The target is a helix-turn-helix domain-containing protein from Nonomuraea, and the binder is a minibinder of 88 residues.

Target sequence: MKSSPKVDGRQQQDDHLPLLLTIPQVAKELGLKSRDAVYDRIRSGQLRAVDVAGPGSTRTLLRVPADSLRDYIRACPEVHNP

Starting design: SLEKEIIDLFAQYFSLEQLKIIFSGKASPEEYRRIIEENFFDGAMAREMLEETAKELGLSVDELIRIMKENNMGEDFLKELLEFIKQN

Predicted structure:
């Protein structure tokens, strides 16, 4: 929670997010209709992802930290004259 | 085991909490629908999950569905998922 002097309502903006999101959850949060769109953003470095598979696993298990999603949204260009 | 491989592949799409519900066999249709709607924009996205899981196992989607039903692996969740795919 940020140390803001603001009202309690703003403290709930990101409270619904798990600490680590699955790829489909990221797609849902961003309104993207495909997992490929999320993978593209991970490959480009726009979204950070971590592998949470155990050290003995033969498969990667990707998750996106909630802070990565927040940073991504913050970095999106603002549109003033659509 | 094939069962473990199916669960491991589902972990690419569902959180651990969701997997516990999916494979418990004890949740309501409403809870299964909530998981589906939380994770999939539409039926096409949900179908991709089944197709990719089946492909990774060297199975058709129909074979994957049959195996899950025969082994009591989330069959009630699977029913709701297939309904979501059909309607969306």
């Amino acid at each position: 929670m940020k140390s803001s002097p603001k009202v309690d309502g703003r403290q709930q903006q990101d409270d619904h997010l798990p600490l680590l999101l699955t790829i489909p959850q990221v797609a849902k949060e961003l309104g993207l209709k495909s997992r490929d769109a999320v993978y593209d953003r991970i490959r480009s470095g726009q979204l950070r992802a971590v592998d949470v598979a155990g050290p003995g696993s033969t498969r990667t298990l990707l998750r996106v930290p909630a802070d990565s999603l927040r940073d991504y949204i913050r970095a999106c260009p603002e549109v003033h004259n659509p | 085991s094939l069962e473990k491989e199916i669960i491991d592949l589902f972990a690419q799409y569902f959180s651990l909490e969701q997997l516990k519900i999916i494979f418990s066999g004890k949740a309501s249709p409403e809870e299964y629908r909530r998981i589906i709607e939380e994770n999939f924009f539409d039926g096409a996205m949900a179908r991709e999950m089944l197709e990719e899981t089946a492909k990774e196992l060297g199975l058709s989607v129909d074979e994957l569905i049959r195996i899950m039903k025969e082994n009591n692996m989330g069959e009630d969740f699977l029913k709701e998922l297939l309904e979501f795919i059909k309607q969306n």

Every structure and every outcome below is computed: "better" and "worse" reflect predicted interface scores, not affinities measured at the bench.

The first round makes three swaps in the starting design, which serves as the first baseline: D8A, Y13R and E52Q. In the binder, D8 on helix 1 only grazes the target's R59. Y13, also on helix 1, lies against the target's P24 and R35, and its backbone hydrogen-bonds to T22. E52 on helix 4 forms a salt bridge with the target's R35. The triple variant is predicted to bind far worse, so the baseline stays. None of the three new side chains is placed reliably by the model. One likely contributor is charge: two acids disappear and an arginine arrives close to the target's R35. The round cannot say which swap matters most.

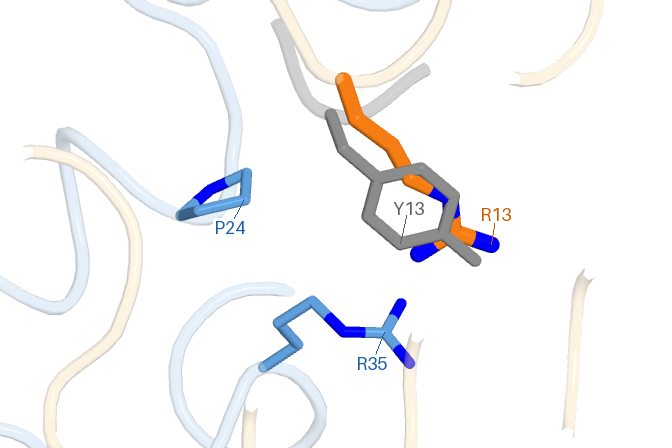
Close-up of Y13R, with the variant laid onto the earlier design's pose: the old side chain is gray, the new one orange, and the target's P24 and R35 blue. Here and below, any dashes link polar atoms that lie close in one sampled model; the text counts only contacts that most of the models share.

Round two tests a single swap, E37K. E37 sits on helix 3 of the binder, and its contact with the target is a hydrogen bond from its own backbone to K28. What should happen when the side chain's charge flips? The variant is predicted to bind about as well as the baseline, which is therefore kept. K37 makes the same backbone hydrogen bond to K28. Since a backbone contact does not depend directly on the side chain, the swap probably leaves the useful part of this residue untouched.

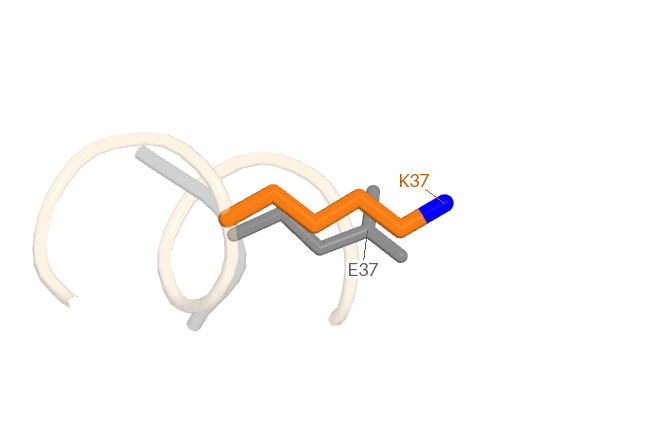
Close-up of E37K, where no target residue is close enough to be drawn.

The third round pairs Y13K with E38K. Y13 still has its place against the target's P24 and R35, while E38, one residue along from E37 on helix 3, just brushes K28. Together the swaps give a design that is predicted to bind worse, and the baseline remains. Neither lysine settles into a dependable position in the model. Both bring positive charge towards positively charged target residues, R35 and K28, so repulsion is a reasonable guess, though the two effects cannot be separated.

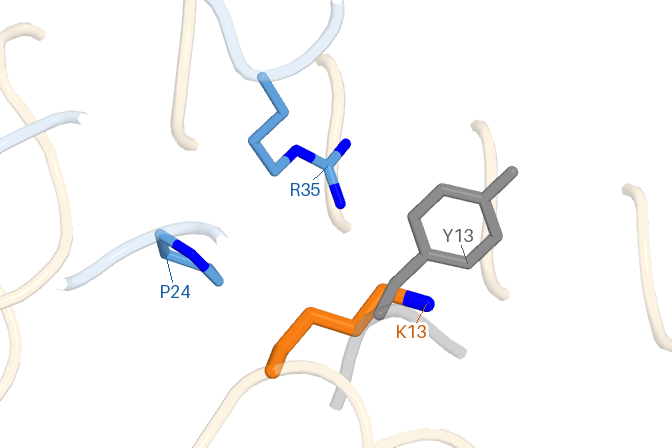
Close-up of Y13K, with the target's P24 and R35 drawn.

Next comes F14M. F14 is in the loop after helix 1 and makes only light contact with the target's T22 and R63. Replacing the ring with a flexible, still apolar chain is predicted to make no real difference to binding, and the baseline does not change. M14 touches the same two residues just as lightly. Elsewhere, the binder's Y13 gains a hydrogen bond to R35 and its F41 now reaches A27, yet the prediction does not move. One apolar side chain probably substitutes well enough for another here.

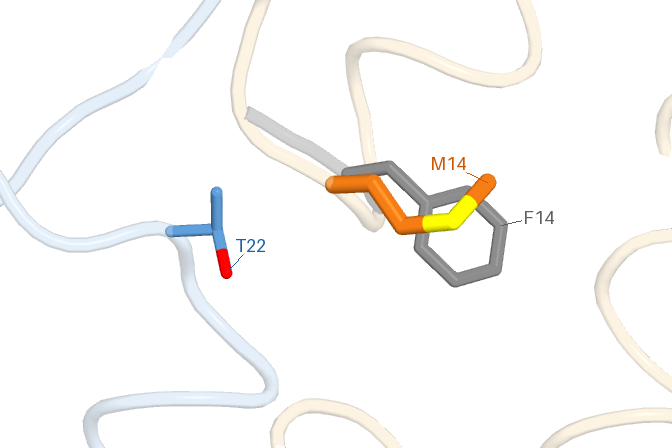
Close-up of F14M, with the target's T22 drawn.

Round five combines Y13W, F14M and F41I. We have met the first two positions; F41 lies in the loop between helices 3 and 4 of the binder, against the target's G31 and K33. This combination is predicted to bind better, and it becomes the new baseline. W13 keeps all of Y13's contacts, M14 still touches lightly, and I41 now rests on A27 and K33. The binder's N39 gains a hydrogen bond to Q25, while Q12 loses its contact with L61 and M45 its contact with P24. Because F14M alone changed nothing, the gain more likely comes from the other two swaps or from the combination, but no variant isolates them.

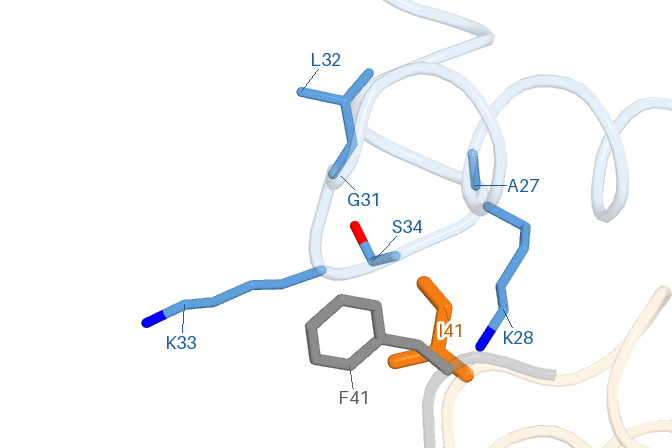
Close-up of F41I, with the target's A27, K28, G31, L32, K33 and S34 drawn.

Now take the new baseline and apply W13Q. W13 covers the target's P24 and R35 and holds T22 through its backbone. Glutamine is polar and has no ring, but it can hydrogen-bond. The result is predicted to bind worse, so W13 stays. Here is a useful puzzle: Q13 retains every contact of W13 and even adds a hydrogen bond to R35. The losses are elsewhere, where N39 lets go of Q25 and I41 of A27. The likely lesson is that a hydrogen bond does not make up for the lost aromatic surface.

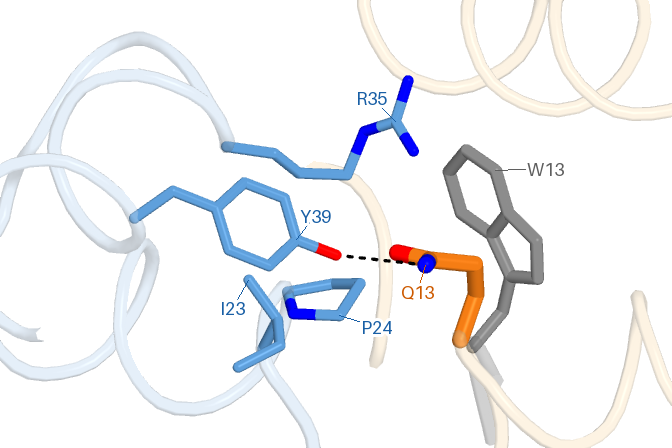
Close-up of W13Q, with the target's I23, P24, R35 and Y39 drawn.

The same position is tested again with W13L. The contacts at stake are those just described, but this time the replacement is apolar. Would greasiness alone be enough? The leucine variant is predicted to bind far worse, and W13 is retained. The model cannot place L13 with confidence, so there are no new contacts to interpret. Set beside the earlier rounds, this suggests that position 13 wants an aromatic ring, not merely an apolar side chain.

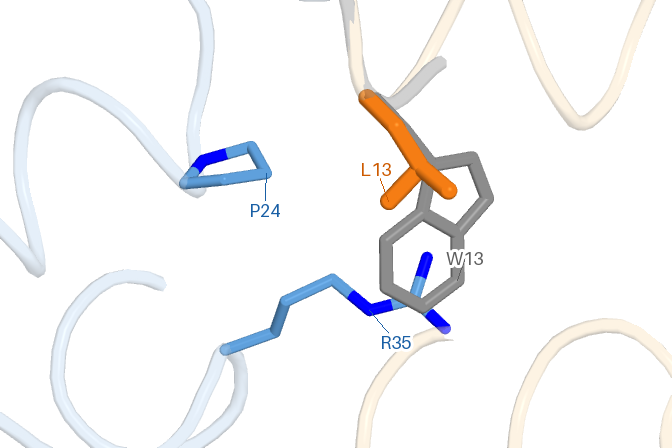
Close-up of W13L, with the target's P24 and R35 drawn.

Round eight tries S15G, in the loop directly after M14. S15 makes slight contact with the target's T22, Q25 and R63. With its side chain removed altogether, the design is predicted to bind better, and G15 joins the baseline. G15 still skims the same three residues. The binder's M45 recovers its contact with P24, while A11 gives up L61. The contacts do not fully explain the gain; glycine's small size and flexibility may let this loop settle more comfortably.

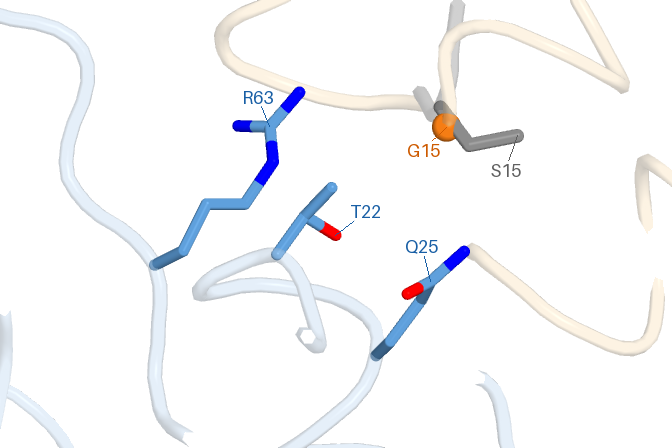
Close-up of S15G, with the target's T22, Q25 and R63 drawn.

Three swaps come next: Q12N, M14D and N39H. Q12, on helix 1, uses its side chain to hydrogen-bond to the backbone of the target's T60. M14 grazes T22 and R63, and N39, at the end of helix 3, hydrogen-bonds to Q25 and lies against it. The trio is predicted to bind far worse, and the baseline holds. None of the new side chains has a trustworthy position. Asparagine is shorter than glutamine, and aspartate puts charge where an apolar chain had been; either could hurt, but this round cannot assign blame, and N39H in particular remains untested on its own.

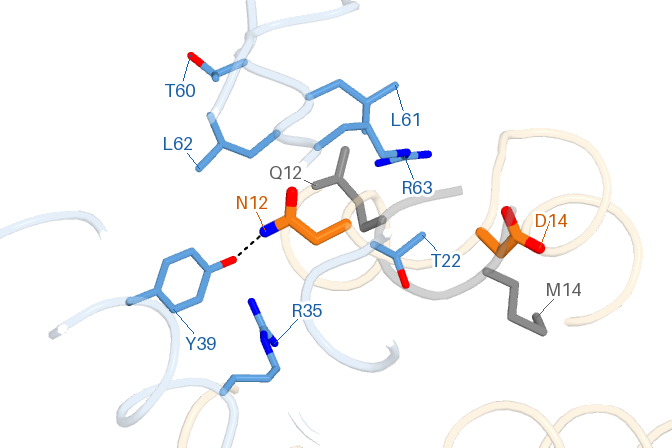
Close-up of Q12N and M14D, with the target's T22, R35, Y39, T60, L61, L62 and R63 drawn.

We return to position 37 with E37R. As before, the binder's E37 meets the target's K28 through a backbone hydrogen bond. Another positive side chain gives another flat result: the variant is predicted to bind about equally well, and E37 is kept. R37 preserves the backbone bond. The side chain here probably contributes little that matters, which would fit the lysine result too.

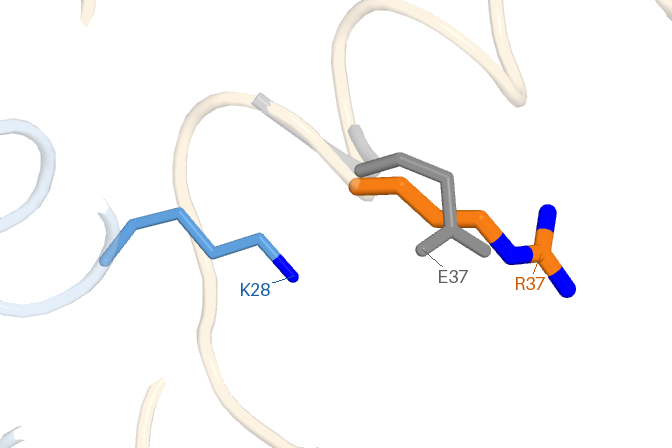
Close-up of E37R, with the target's K28 drawn.

The next swap is Q18Y, on helix 2, where Q18 hydrogen-bonds to the target's Q25. Tyrosine is larger and aromatic, though it still carries a polar group. Despite what the lost amide might lead you to expect, Y18 is predicted to bind better and enters the baseline. It merely skims Q25, so the hydrogen bond is gone, and the binder's E52 also loses its salt bridge with R35. On contacts alone this should look like a step back. Nothing in the modelled contacts explains the gain, and it is better to say so than to invent a reason.

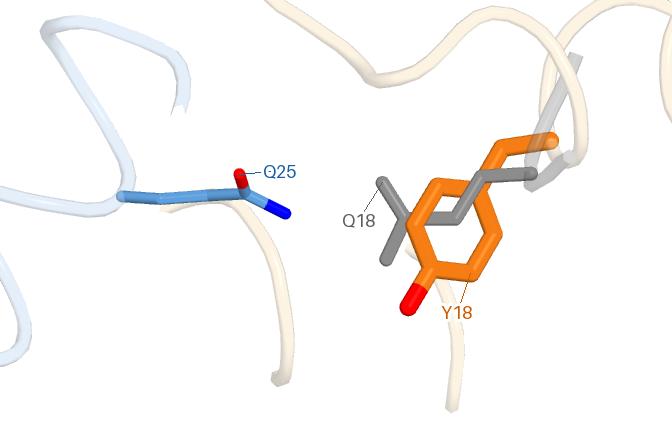
Close-up of Q18Y, with the target's Q25 drawn.

Now for L9W, E48Y and E52Q together. L9 on helix 1 lies against the target's R59; E48 on helix 4 forms a salt bridge with R35; E52, one turn further on, currently has only light contact with that same arginine. With all three swapped, the design is predicted to bind far worse, and the baseline stands. The model settles on no reliable position for any of them. Removing two negative charges near R35 is a plausible cause, but the larger side chain at position 9 may contribute as well.

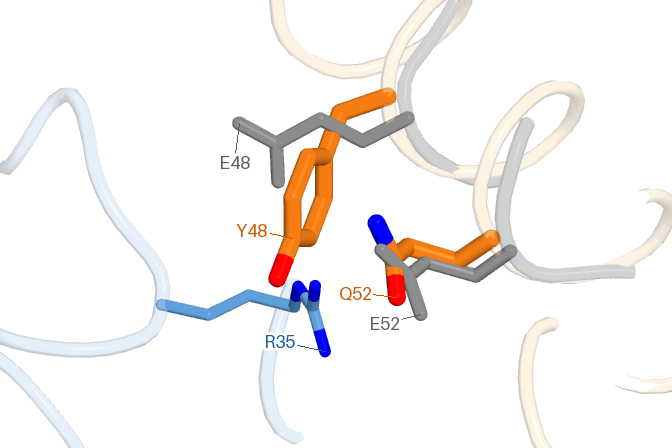
Close-up of E48Y and E52Q, with the variant laid onto the earlier design's pose and the target's R35 drawn.

L9E isolates position 9. The leucine's apolar side chain rests on the target's R59, an arginine, so a glutamate might seem an attractive partner. The swap is nevertheless predicted to bind far worse, and L9 stays. E9 does form the salt bridge with R59 that simple charge matching suggests. Evidently that bond is not enough in the model; the cost may lie in losing leucine's apolar surface, though the contacts do not show this directly.

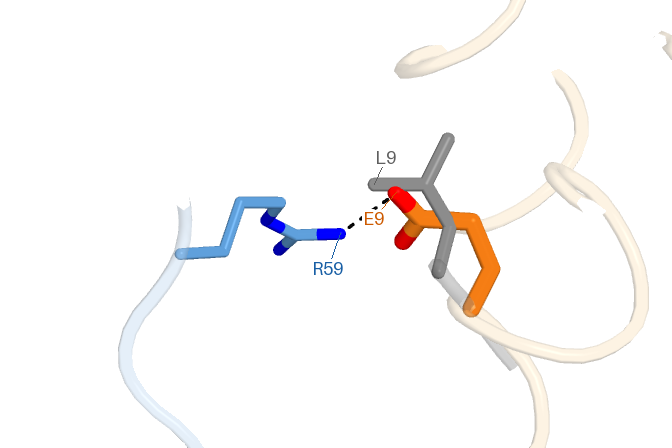
Close-up of L9E, with the target's R59 drawn.

Round fourteen pairs W13F with N39H. W13 covers P24 and R35 on the target, with its backbone bonded to T22, and N39 hydrogen-bonds to Q25. The pair is predicted to bind better and becomes the baseline. F13 keeps all of W13's contacts with a smaller ring, and H39 both bonds to Q25 and rests against it. Around them, M14 gains a backbone hydrogen bond to R63, F40 reaches P24, and E52 regains its salt bridge with R35. Phenylalanine fits the aromatic preference at position 13, but the credit belongs to the pair.

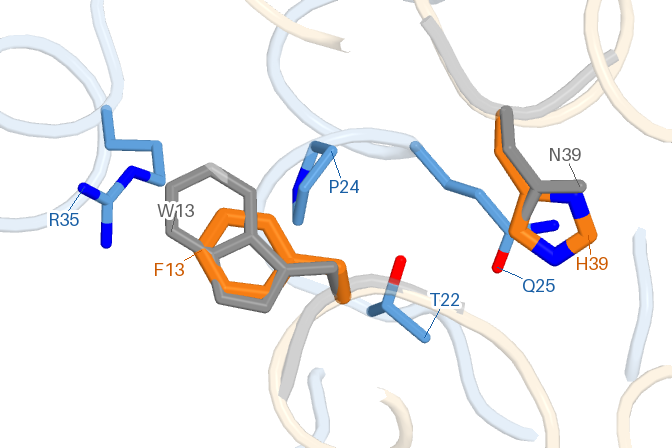
Close-up of W13F and N39H, with the target's T22, P24, Q25 and R35 drawn.

Q12W comes next, alone. Q12's side chain holds the backbone of the target's T60. Tryptophan offers far more surface and far less polarity, and it is predicted to bind far worse, leaving Q12 in the baseline. W12 has no dependable position in the model. Its bulk probably does not suit a spot where a compact amide had been making a specific hydrogen bond.

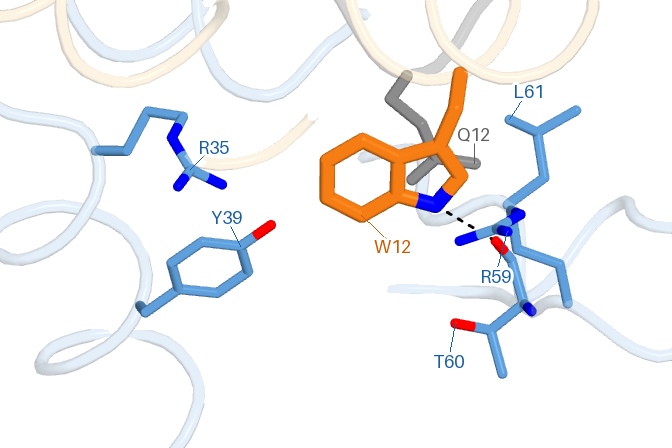
Close-up of Q12W, with the target's R35, Y39, R59, T60 and L61 drawn.

E37N revisits helix 3. In the current baseline, E37 does no more than brush the target's K28. The asparagine variant is predicted to bind about the same, so E37 remains. N37 shows the backbone hydrogen bond to K28 again, with no visible benefit. Acidic, basic or neutral, the side chain at this position seems to matter little.

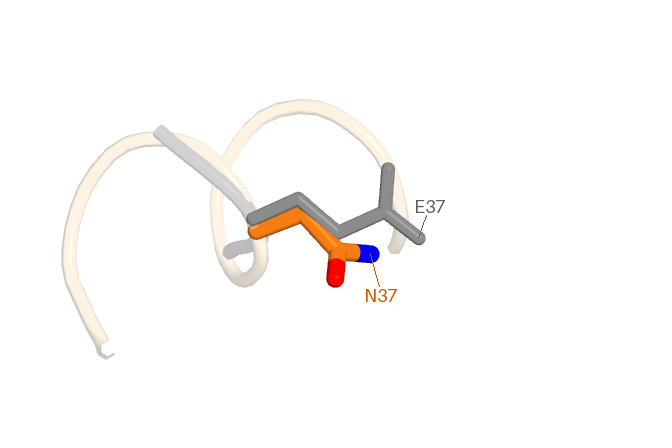
Close-up of E37N, where no target residue is close enough to be drawn.

Round seventeen combines E5M, L16M and E48S. E5 on helix 1 has no steady contact with the target, L16 at the start of helix 2 brushes R63, and E48 makes its salt bridge with R35. The combination is predicted to bind far worse, and the baseline is unchanged. None of the new residues is confidently placed. Serine cannot supply the negative charge that E48 offers R35, which is the clearest suspect, but the swaps were not tested separately.

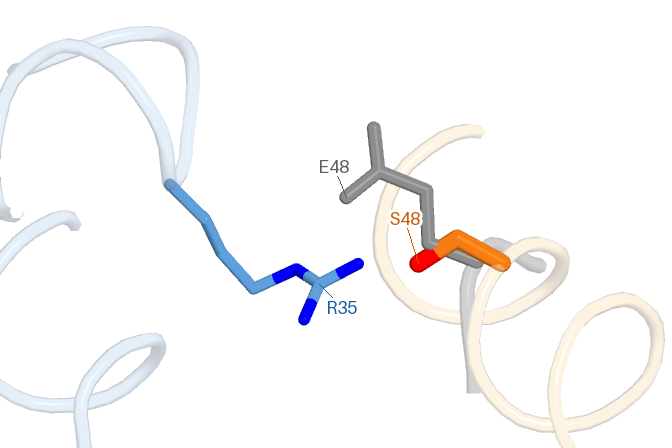
Close-up of E48S, with the target's R35 drawn.

The best design is therefore the baseline set in round fourteen, which differs from the start by Y13F, F14M, S15G, Q18Y, F41I and N39H. It is predicted to bind far better than the starting design.

Best design: SLEKEIIDLFAQFMGLEYLKIIFSGKASPEEYRRIIEEHFIDGAMAREMLEETAKELGLSVDELIRIMKENNMGEDFLKELLEFIKQN

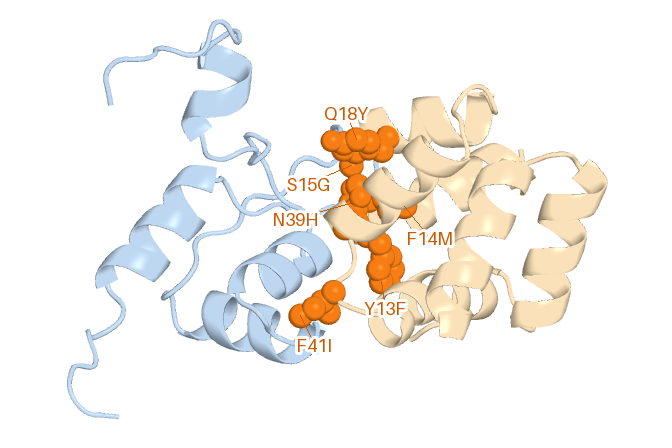
The whole final complex, with the target pale blue, the binder pale orange, and the side chains that differ from the start shown as orange spheres.

What does this target want from a binder? The predictions favor an aromatic side chain at position 13, against the target's P24 and R35; leucine, glutamine and, in combinations, lysine and arginine all fared worse there. They favor leucine at position 9 beside R59, even over a glutamate that makes a salt bridge, and glutamine at position 12, whose side chain reaches the backbone of T60. Glutamates at 48 and 52 suit the positive charge of R35, and every combination that removed one did badly, although neither was tested alone.

Around this core, the loop favors glycine at 15 and tolerates an apolar residue at 14. Tyrosine at 18 is favored for reasons the contacts leave open. Isoleucine at 41, near K28, G31 and K33, and histidine at 39, on Q25, belong to winning combinations, so their individual worth is less certain; histidine also appeared in a losing trio. Position 37 accepts every side chain tried. What to avoid, on these predictions, is extra positive charge facing R35, bulk at position 12, and the assumption that one more hydrogen bond or salt bridge must mean a better binder.